The surface that this binder covered was made of a helix, neighbouring strands and their connecting loops, with greasy side chains, exposed backbone and a few charges. It belonged to an ACT domain-containing protein from the Asgard group, and the sequence shown may be just one domain of it.

Target: MAKKDKKISKITIAKMLKLEPMKSVQLTSEFLEALKPEAGNYAVIILTPNTKIIRIIPTSTNKAYKIAIDIGKLTPDFLRRIGNLFLKLGVKALYSTGLCFMEEKCVFDGYIDSEEFDKIDVENLKAEIMAVEGITGLDITILEAE

The starting design was a 73-residue minibinder with two helices facing the target.

Starting design: SSFAEMLKAQMFQLFFQLYFAFMNELQDIAEIAGSSPEERREAKQIADDFFDLLEILWDIAMQFIREFERRRR

Predicted complex (target, then binder):
Amino acid sequence: MAKKDKKISKITIAKMLKLEPMKSVQLTSEFLEALKPEAGNYAVIILTPNTKIIRIIPTSTNKAYKIAIDIGKLTPDFLRRIGNLFLKLGVKALYSTGLCFMEEKCVFDGYIDSEEFDKIDVENLKAEIMAVEGITGLDITILEAE
Amino acid sequence: SSFAEMLKAQMFQLFFQLYFAFMNELQDIAEIAGSSPEERREAKQIADDFFDLLEILWDIAMQFIREFERRRR
Repeated sequence: MAKKDKKISKITIAKMLKLEPMKSVQLTSEFLEALKPEAGNYAVIILTPNTKIIRIIPTSTNKAYKIAIDIGKLTPDFLRRIGNLFLKLGVKALYSTGLCFMEEKCVFDGYIDSEEFDKIDVENLKAEIMAVEGITGLDITILEAE
Repeated sequence: SSFAEMLKAQMFQLFFQLYFAFMNELQDIAEIAGSSPEERREAKQIADDFFDLLEILWDIAMQFIREFERRRR
């Protein structure tokens, strides 16, 4: 029988926390040491309410942008056109997600670091997105730390 | 109708999740592999192949949903 040489690599850091409706929760020093916040010392914090998952994503600046797209009809063509548009423009999201409430009511959310967003032609981005069939709305919101 | 509506919602959500999982990985790979015009062209070709596959899966899923709706009536 071959000798077992492998050890399971550590890929997660985990702690149990008590969630109380009227109290905030702090990230422990172990989490912060692993996140290694550097110059800027900021993160975007994103809660997805329907899954109750929070993501904390470090950023190099105190700003990020949220692109929200309302979709009246989700189609494979929409996914192809949006995906190719983002590749063409070099738009890399910090995080992207979407949810369909019903057949003809879906939402796409993308979060983009300001360092990346400032490189793009915003008016061209808006025009290209709104030209895609099925899109019924577009909102771009700045998230800025105080 | 309730079952068919839930099946549609789940299928749409699965396609969204497939899209995000693939696109996030592709963008990471393309950026890591560099920024040469050849590498960006390869990333686009891989993306187009994925979108072709996604379209096929979409058509199959919609066909299953329509068949379920038809059998109930």

The structures were all computed, and so was every verdict on whether binding rose, fell or held; nothing was measured. Each variant was compared with the parent sequence, the best design up to that point. Substitutions were always in the binder, and the residues they touched belonged to the target.

## Positions 20, 52 and 58

We begin with phenylalanine 20 to leucine, aspartate 52 to tyrosine and tryptophan 58 to isoleucine. Phe20 lay against the target's Ser96, Thr97, Gly98 and Phe108, Asp52 paired with Arg80, and Trp58 covered Leu74, Thr75 and Pro76.

The combination was predicted to be severely damaging, and no reliable complex emerged. Losing a charge pair and shrinking two aromatic side chains may have been too much, but the blame could not be divided.

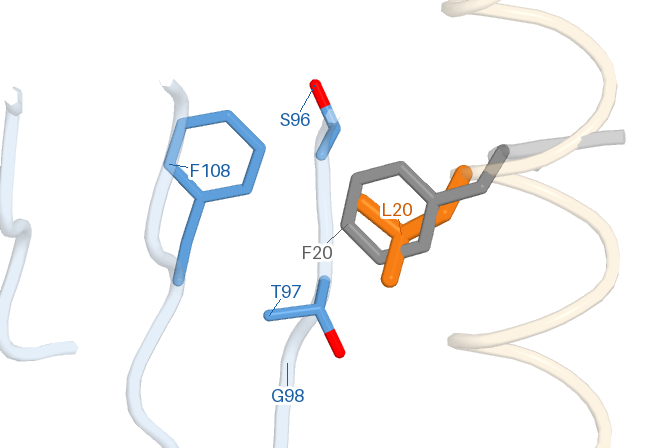
Phenylalanine 20 to leucine beside Ser96, Thr97, Gly98 and Phe108, with the old side chain gray, the new one orange and the target's residues blue. These views use one predicted model apiece and draw its polar contacts as dashes; the description keeps to bonds found in a majority of the models.

## Position 23

Methionine 23 to valine changed a residue resting on Gly83 and Leu87 of the target's helix.

This variant ranked worse, and its placement was uncertain. Valine, short and branched near the backbone, probably lacked methionine's reach and suited a helix less well.

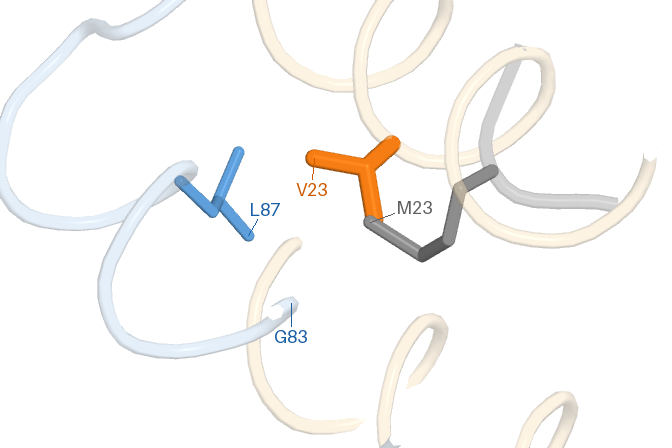
Methionine 23 to valine near Gly83 and Leu87.

## Position 27

Gln27 hydrogen-bonded to the backbone of the target's Val91 and leaned on Lys92. The substitution was glutamine 27 to glutamate.

It was predicted to be harmless, though no improvement, so the parent stayed. Glutamate only grazed Lys92 and its neighbours, suggesting that the original hydrogen bond mattered little.

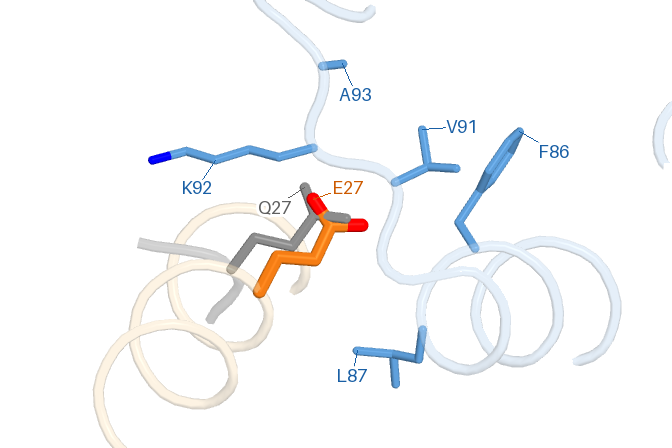
Glutamine 27 to glutamate among Phe86, Leu87, Val91, Lys92 and Ala93.

## Positions 12, 13 and 51

Next came phenylalanine 12 to glutamine, glutamine 13 to asparagine and phenylalanine 51 to leucine. Phe12 touched Cys100 and Glu103, Gln13 bonded to the Gly98 backbone and touched Leu99, and Phe51 covered Arg80, Gly83 and Asn84.

Predicted affinity was far lower, with no trustworthy arrangement of the chains. Both binder helices had given up an aromatic ring, a plausible but unproven cause.

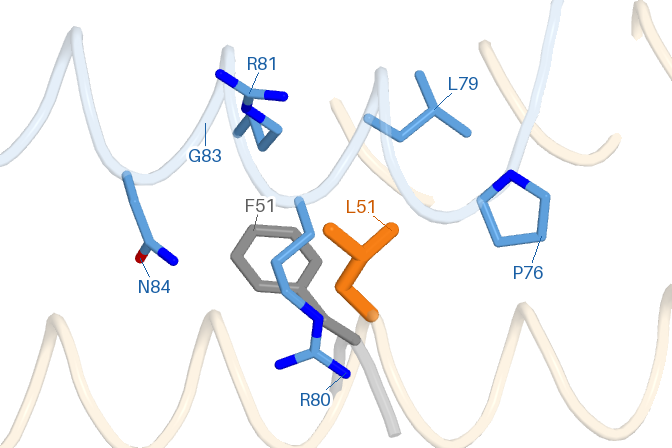
Phenylalanine 51 to leucine near Arg80, Gly83 and Asn84, with the variant laid onto the earlier design's pose.

## Position 27 again

Glutamine 27 to leucine put a hydrocarbon in place of the amide that had reached Val91 and Lys92.

The ranking hardly moved, and the parent was retained. Leucine settled against Phe86, Leu87 and Val91, while the binder's Glu31 lost its salt bridge to Lys92. This edge seemed to accept quite different chemistries.

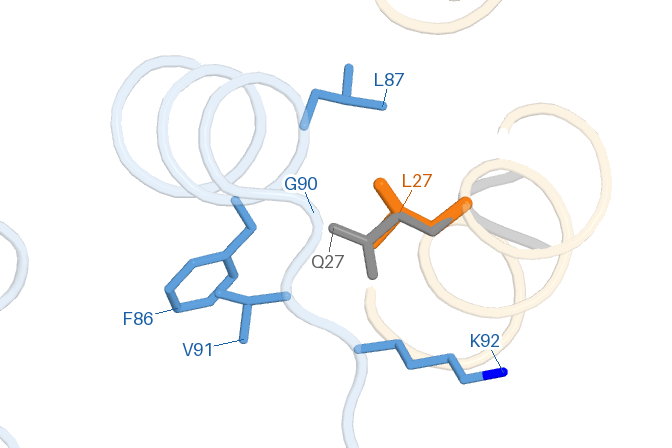
Glutamine 27 to leucine near Phe86, Leu87, Val91 and Lys92, with the old binder laid onto the new pose.

## Position 51

Phenylalanine 51 to leucine was then tried alone, replacing the ring over Arg80, Gly83 and Asn84.

It was predicted to be harmful, and the complex could not be modelled with confidence. Glycine has no side chain, so leucine may have left the hollow over Gly83 underfilled.

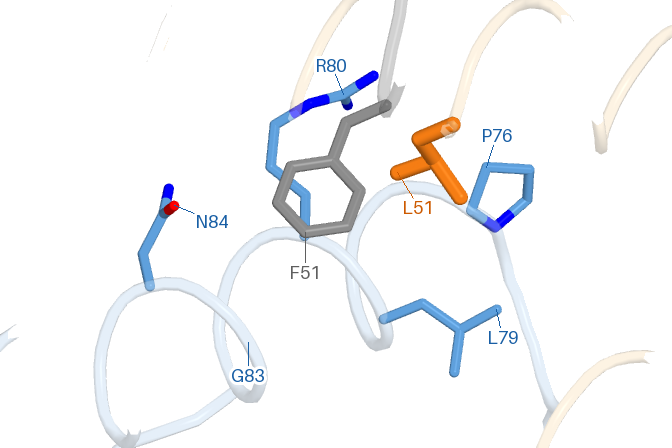
Phenylalanine 51 to leucine facing Pro76, Leu79, Arg80, Gly83 and Asn84.

## Positions 12, 47 and 51

This variant joined phenylalanine 12 to glutamine, alanine 47 to phenylalanine and phenylalanine 51 to methionine. Phe12 sat on Cys100 and Glu103, Ala47 just brushed Asn84 and Leu87, and Phe51 occupied the patch around Gly83.

It ranked better, and all three substitutions entered the parent sequence. Phe47 now covered Arg80, Gly83, Asn84 and Leu87, Met51 lay on Pro76, Leu79 and Arg80, and Gln12 made only faint contact. The ring at 47 had apparently inherited the job of the one at 51, although no substitution could be credited separately.

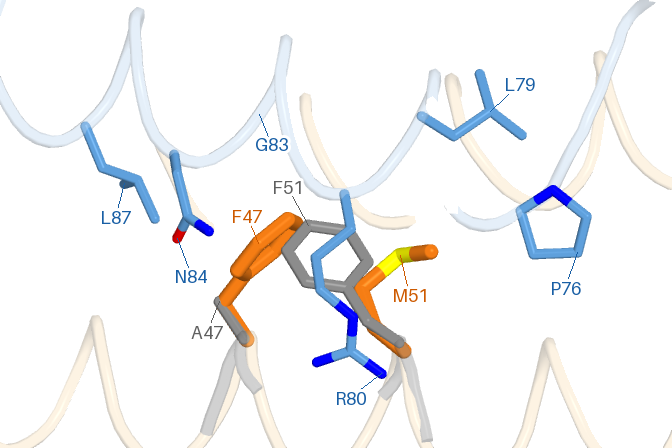
Phenylalanine 51 to methionine and alanine 47 to phenylalanine along Pro76, Leu79, Arg80, Gly83, Asn84 and Leu87.

## Positions 16, 28 and 47

Phenylalanine 16 to asparagine came with aspartate 28 to serine and phenylalanine 47 to tyrosine. Phe16 nestled among Leu74, Leu79, Val107 and the strand from Gly98 to Cys100. Asp28 paired with Lys92, and Phe47 lay across the target's helix.

The variant ranked far worse and gave no convincing pose. A small polar amide in the greasy pocket of Phe16 was the leading suspect.

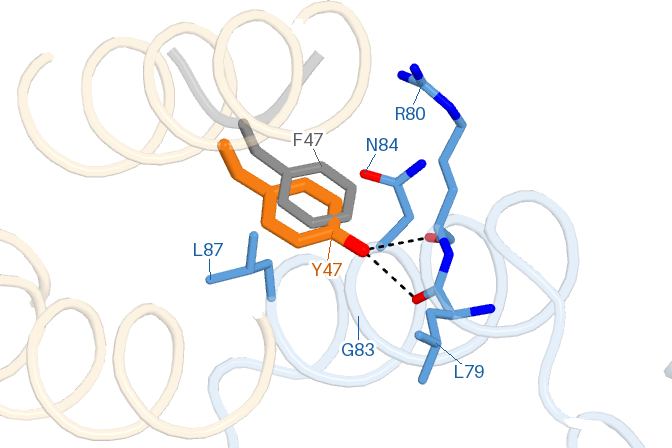
Phenylalanine 47 to tyrosine over Leu79, Arg80, Gly83, Asn84 and Leu87.

## Positions 19 and 31

Here the substitutions were tyrosine 19 to isoleucine and glutamate 31 to aspartate. Tyr19 rested on Leu79 and hydrogen-bonded to the backbone there and at Gly83, while Glu31 paired with Lys92.

Predicted affinity was lower. Ile19 touched only Leu79, and Asp31 held no lasting contact. Both replacements may simply have been too short.

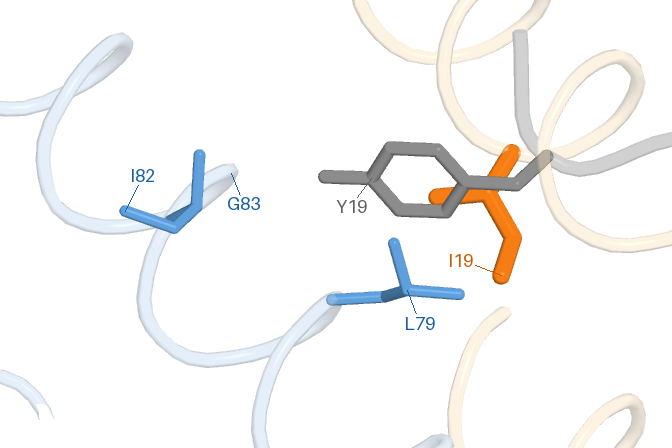
Tyrosine 19 to isoleucine beside Leu79, Ile82 and Gly83.

## Positions 12, 16 and 47

Glutamine 12 to methionine, phenylalanine 16 to histidine and phenylalanine 47 to tyrosine were combined. Gln12 skimmed Leu74 and Glu103, Phe16 filled its pocket by Leu74 and Leu79, and Phe47 covered Gly83 and its neighbours.

Together they were predicted to be harmful. Met12 gained packing on Leu74 and Cys100, and both His16 and Tyr47 made backbone hydrogen bonds. But His16 no longer reached Leu79 or Val107, so the new bonds perhaps failed to repay the lost hydrophobic burial.

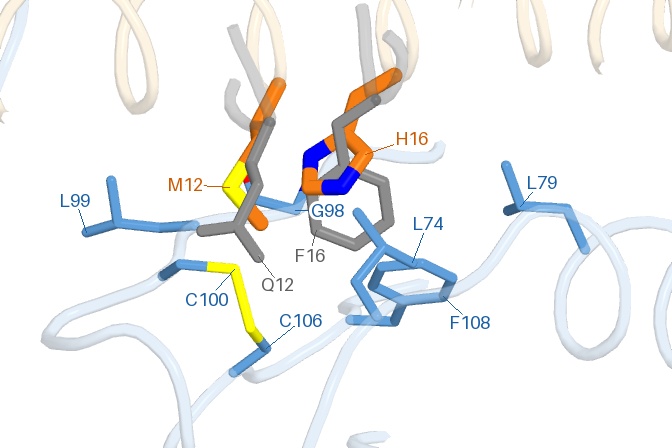
Phenylalanine 16 to histidine and glutamine 12 to methionine near Leu74, Leu79, Gly98, Cys100 and Phe108.

## Positions 23, 47 and 48

The next set was methionine 23 to lysine, phenylalanine 47 to serine and aspartate 48 to glutamate. Met23 now lightly touched Gly83 and Leu87, Phe47 packed on that same stretch, and Asp48 paired with Arg80.

The ranking fell steeply, and no dependable complex was found. Removing the ring and bringing a charge near Leu87 probably spoiled the hydrophobic cover of the target's helix.

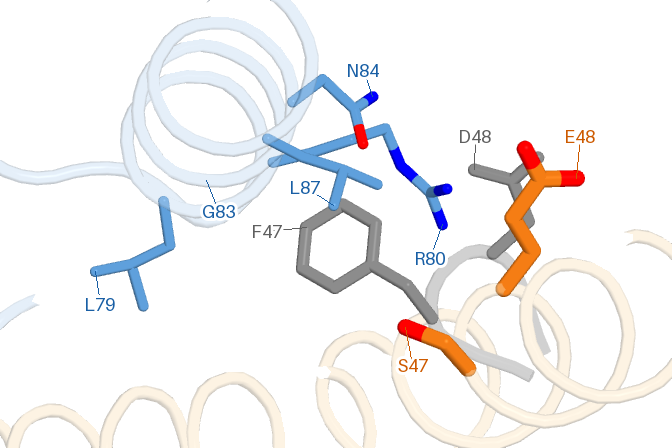
Phenylalanine 47 to serine and aspartate 48 to glutamate near Arg80, Gly83, Asn84 and Leu87.

## Positions 16, 52 and 55

Phenylalanine 16 to tyrosine accompanied aspartate 52 to lysine and glutamate 55 to methionine. Phe16 sat between the target's helix and strands, both acids formed salt bridges with Arg80, and Glu55 also touched Pro76.

The predicted effect was damaging. Tyr16 kept Leu74, Leu79 and Gly98 but lost Leu99, Cys100 and Val107. Met55 held only Pro76, and Lys52 had no stable partner. Either the added hydroxyl or the lost charge pairing with Arg80 could have been responsible.

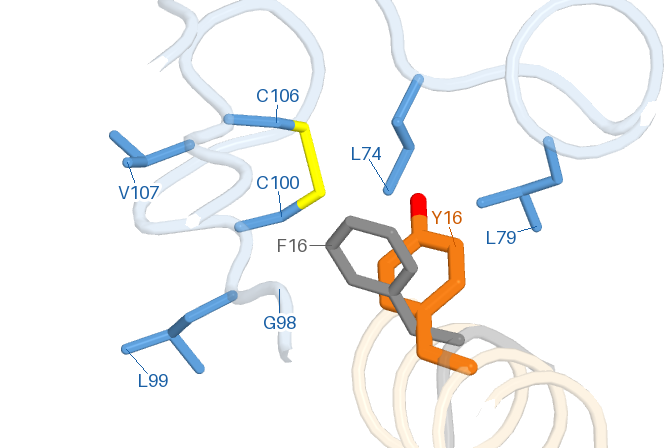
Phenylalanine 16 to tyrosine among Leu74, Leu79, Gly98, Leu99, Cys100 and Val107.

## Positions 19, 44 and 52

Then came tyrosine 19 to histidine, lysine 44 to arginine and aspartate 52 to glycine. Tyr19 engaged Leu79 and Gly83, Lys44 scarcely met Asn84, and Asp52 bridged to Arg80.

This ranked much worse, with the binder's position unresolved. Glycine removed a salt bridge and may have loosened the binder's helix, while histidine offered Leu79 a smaller, more polar ring.

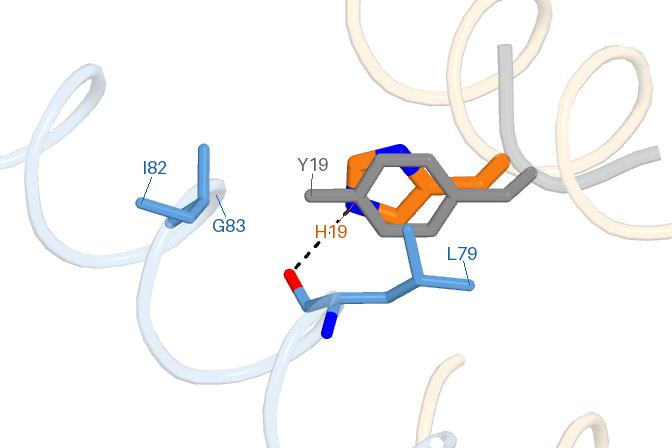
Tyrosine 19 to histidine next to Leu79, Ile82 and Gly83.

## Position 20

Phenylalanine 20 to isoleucine altered the residue lying on Ser96, Thr97, Gly98 and Phe108.

It was predicted to be highly advantageous and was carried forward. Ile20 kept Ser96, Thr97 and Phe108 but released Gly98. Elsewhere on the binder, Gln12 settled onto Leu74 and Cys100 and Met23 onto Gly83, while Glu31 lost its salt bridge to Lys92. A more compact side chain may have let the helix seat better against the strand. The earlier leucine here had come with other substitutions, so it offered no clean comparison.

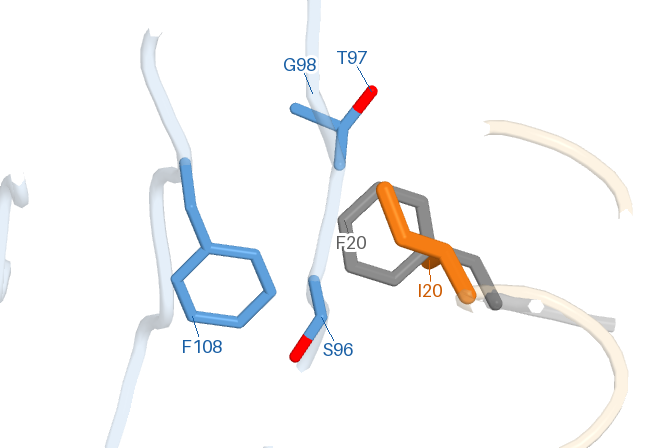
Phenylalanine 20 to isoleucine against Ser96, Thr97, Gly98 and Phe108.

## Positions 9 and 19

Alanine 9 to isoleucine was paired with tyrosine 19 to phenylalanine. Ala9 had no regular partner, whereas Tyr19 touched Leu79 and bonded to the backbone of Leu79 and Gly83.

Predicted affinity was higher, and this became the parent sequence. Ile9 reached Cys100 and Met102, and Phe19 lay on Leu79, Ile82 and Gly83. The hydroxyl was evidently dispensable in this pairing, and the gain could have come from either new hydrophobic contact.

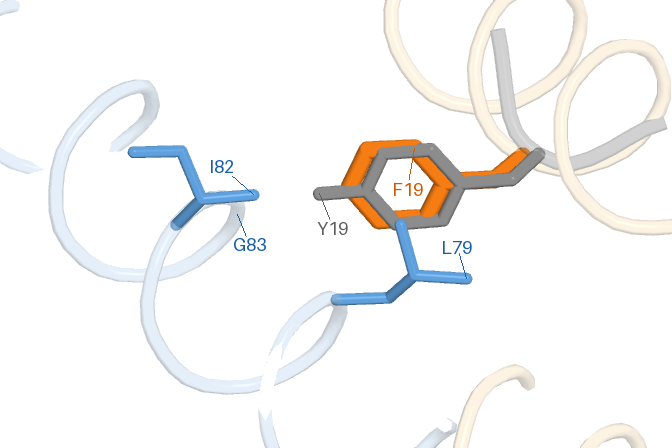
Tyrosine 19 to phenylalanine alongside Leu79, Ile82 and Gly83.

## Positions 13, 15 and 19

Glutamine 13 to glutamate, phenylalanine 15 to leucine and phenylalanine 19 to methionine followed. Gln13 touched Leu99 and bonded to the backbone of Gly98 and Cys100, Phe15 had no consistent contact, and Phe19 spanned Leu79, Ile82 and Gly83.

The set was predicted to be very harmful. Glu13 lost the hydrogen bonds, Leu15 only brushed Leu79, and Met19 kept Leu79 alone. Glutamate cannot donate to a backbone carbonyl as an amide can, which may have compounded the loss of the ring at 19.

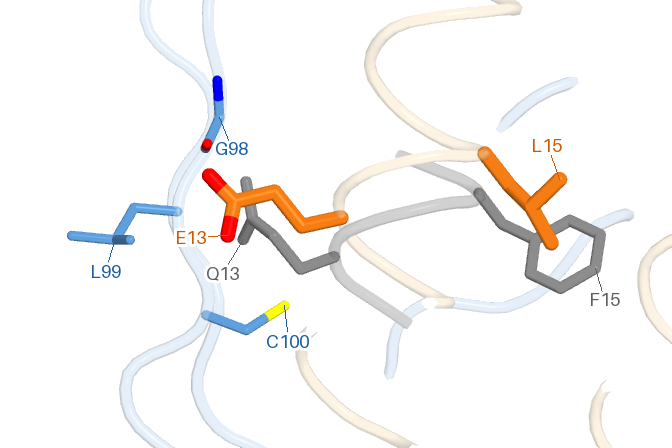
Glutamine 13 to glutamate and phenylalanine 15 to leucine, shown with Gly98, Leu99 and Cys100.

## Position 30

Alanine 30 to arginine placed a long, charged side chain where there had been no lasting target contact.

It was predicted to be tolerated, without benefit, and was not kept. Arg30 hydrogen-bonded to the Leu87 backbone, but a bond at the rim, competing with water, was probably worth little.

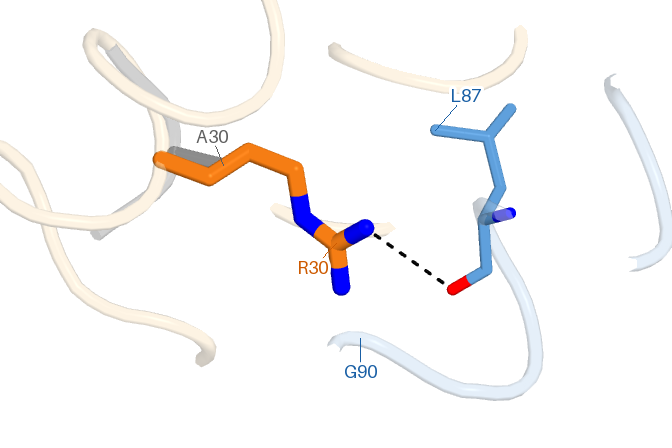
Alanine 30 to arginine near Leu87 and Gly90.

## Positions 13 and 68

Glutamine 13 to asparagine shortened the side chain that touched Leu99 and bonded to Gly98 and Cys100. With it came phenylalanine 68 to isoleucine, at a position without steady target contact.

The variant ranked about level with the parent, which remained in place. Asn13 still bonded to the Cys100 backbone and packed against that residue, and Ile68 stayed clear of the target. A shorter amide apparently sufficed.

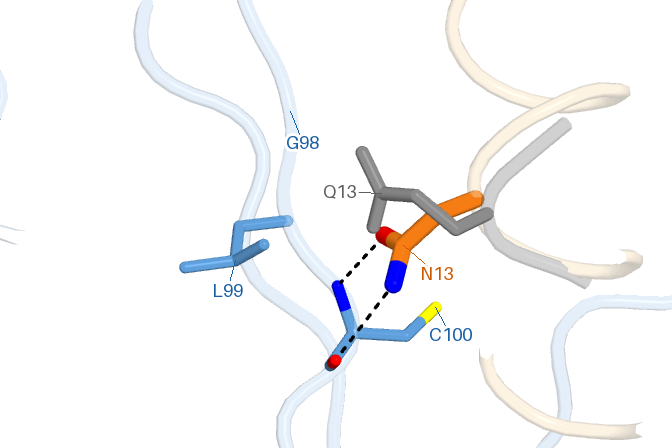
Glutamine 13 to asparagine beside Gly98, Leu99 and Cys100.

## What the predictions favor

The best design overall carried Ile9, Gln12, Phe19, Ile20, Phe47 and Met51 in place of the original residues. It ranked far better than the start, with a confidently modelled interface.

Final design: SSFAEMLKIQMQQLFFQLFIAFMNELQDIAEIAGSSPEERREAKQIFDDFMDLLEILWDIAMQFIREFERRRR

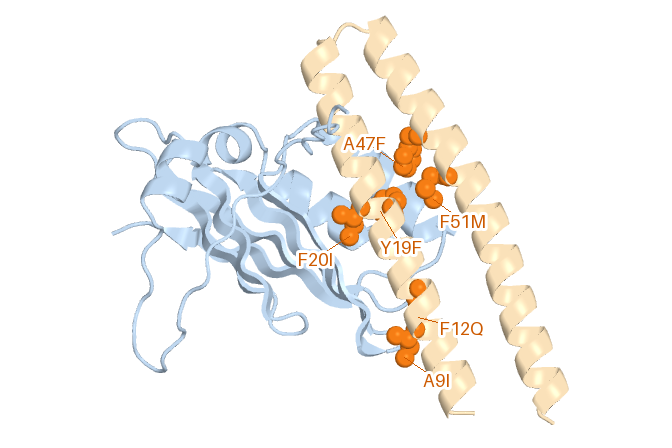
The whole final complex, with the target pale blue, the binder pale orange and the side chains that differ from the start as orange spheres.

The predictions favor a hydrophobic centre with carefully matched shapes. On the binder, that means phenylalanine at 16 in the pocket by the target's Leu74, Leu79 and Val107, and compact isoleucine at 20 against Ser96, Thr97 and Phe108, the clearest single gain. The target's helix around Gly83 appears to want aromatic cover, supplied by the binder's Phe19 and Phe47 with Met23 and Met51 alongside. Binder residues Ile9 and Trp58 extend the packing to the target's Met102 and Pro76, respectively.

Around that centre, the models favor an amide at binder position 13 for the target's strand backbone, and acids at 48, 52 and 55 facing its Arg80. Binder positions 27 and 30 look permissive. The changes to avoid, judged mostly from combined substitutions, are polar groups at 16, small or charged residues at 23 and 47, loss of the phenyl ring at 19, glutamate at 13, and removal of the acids around the target's Arg80.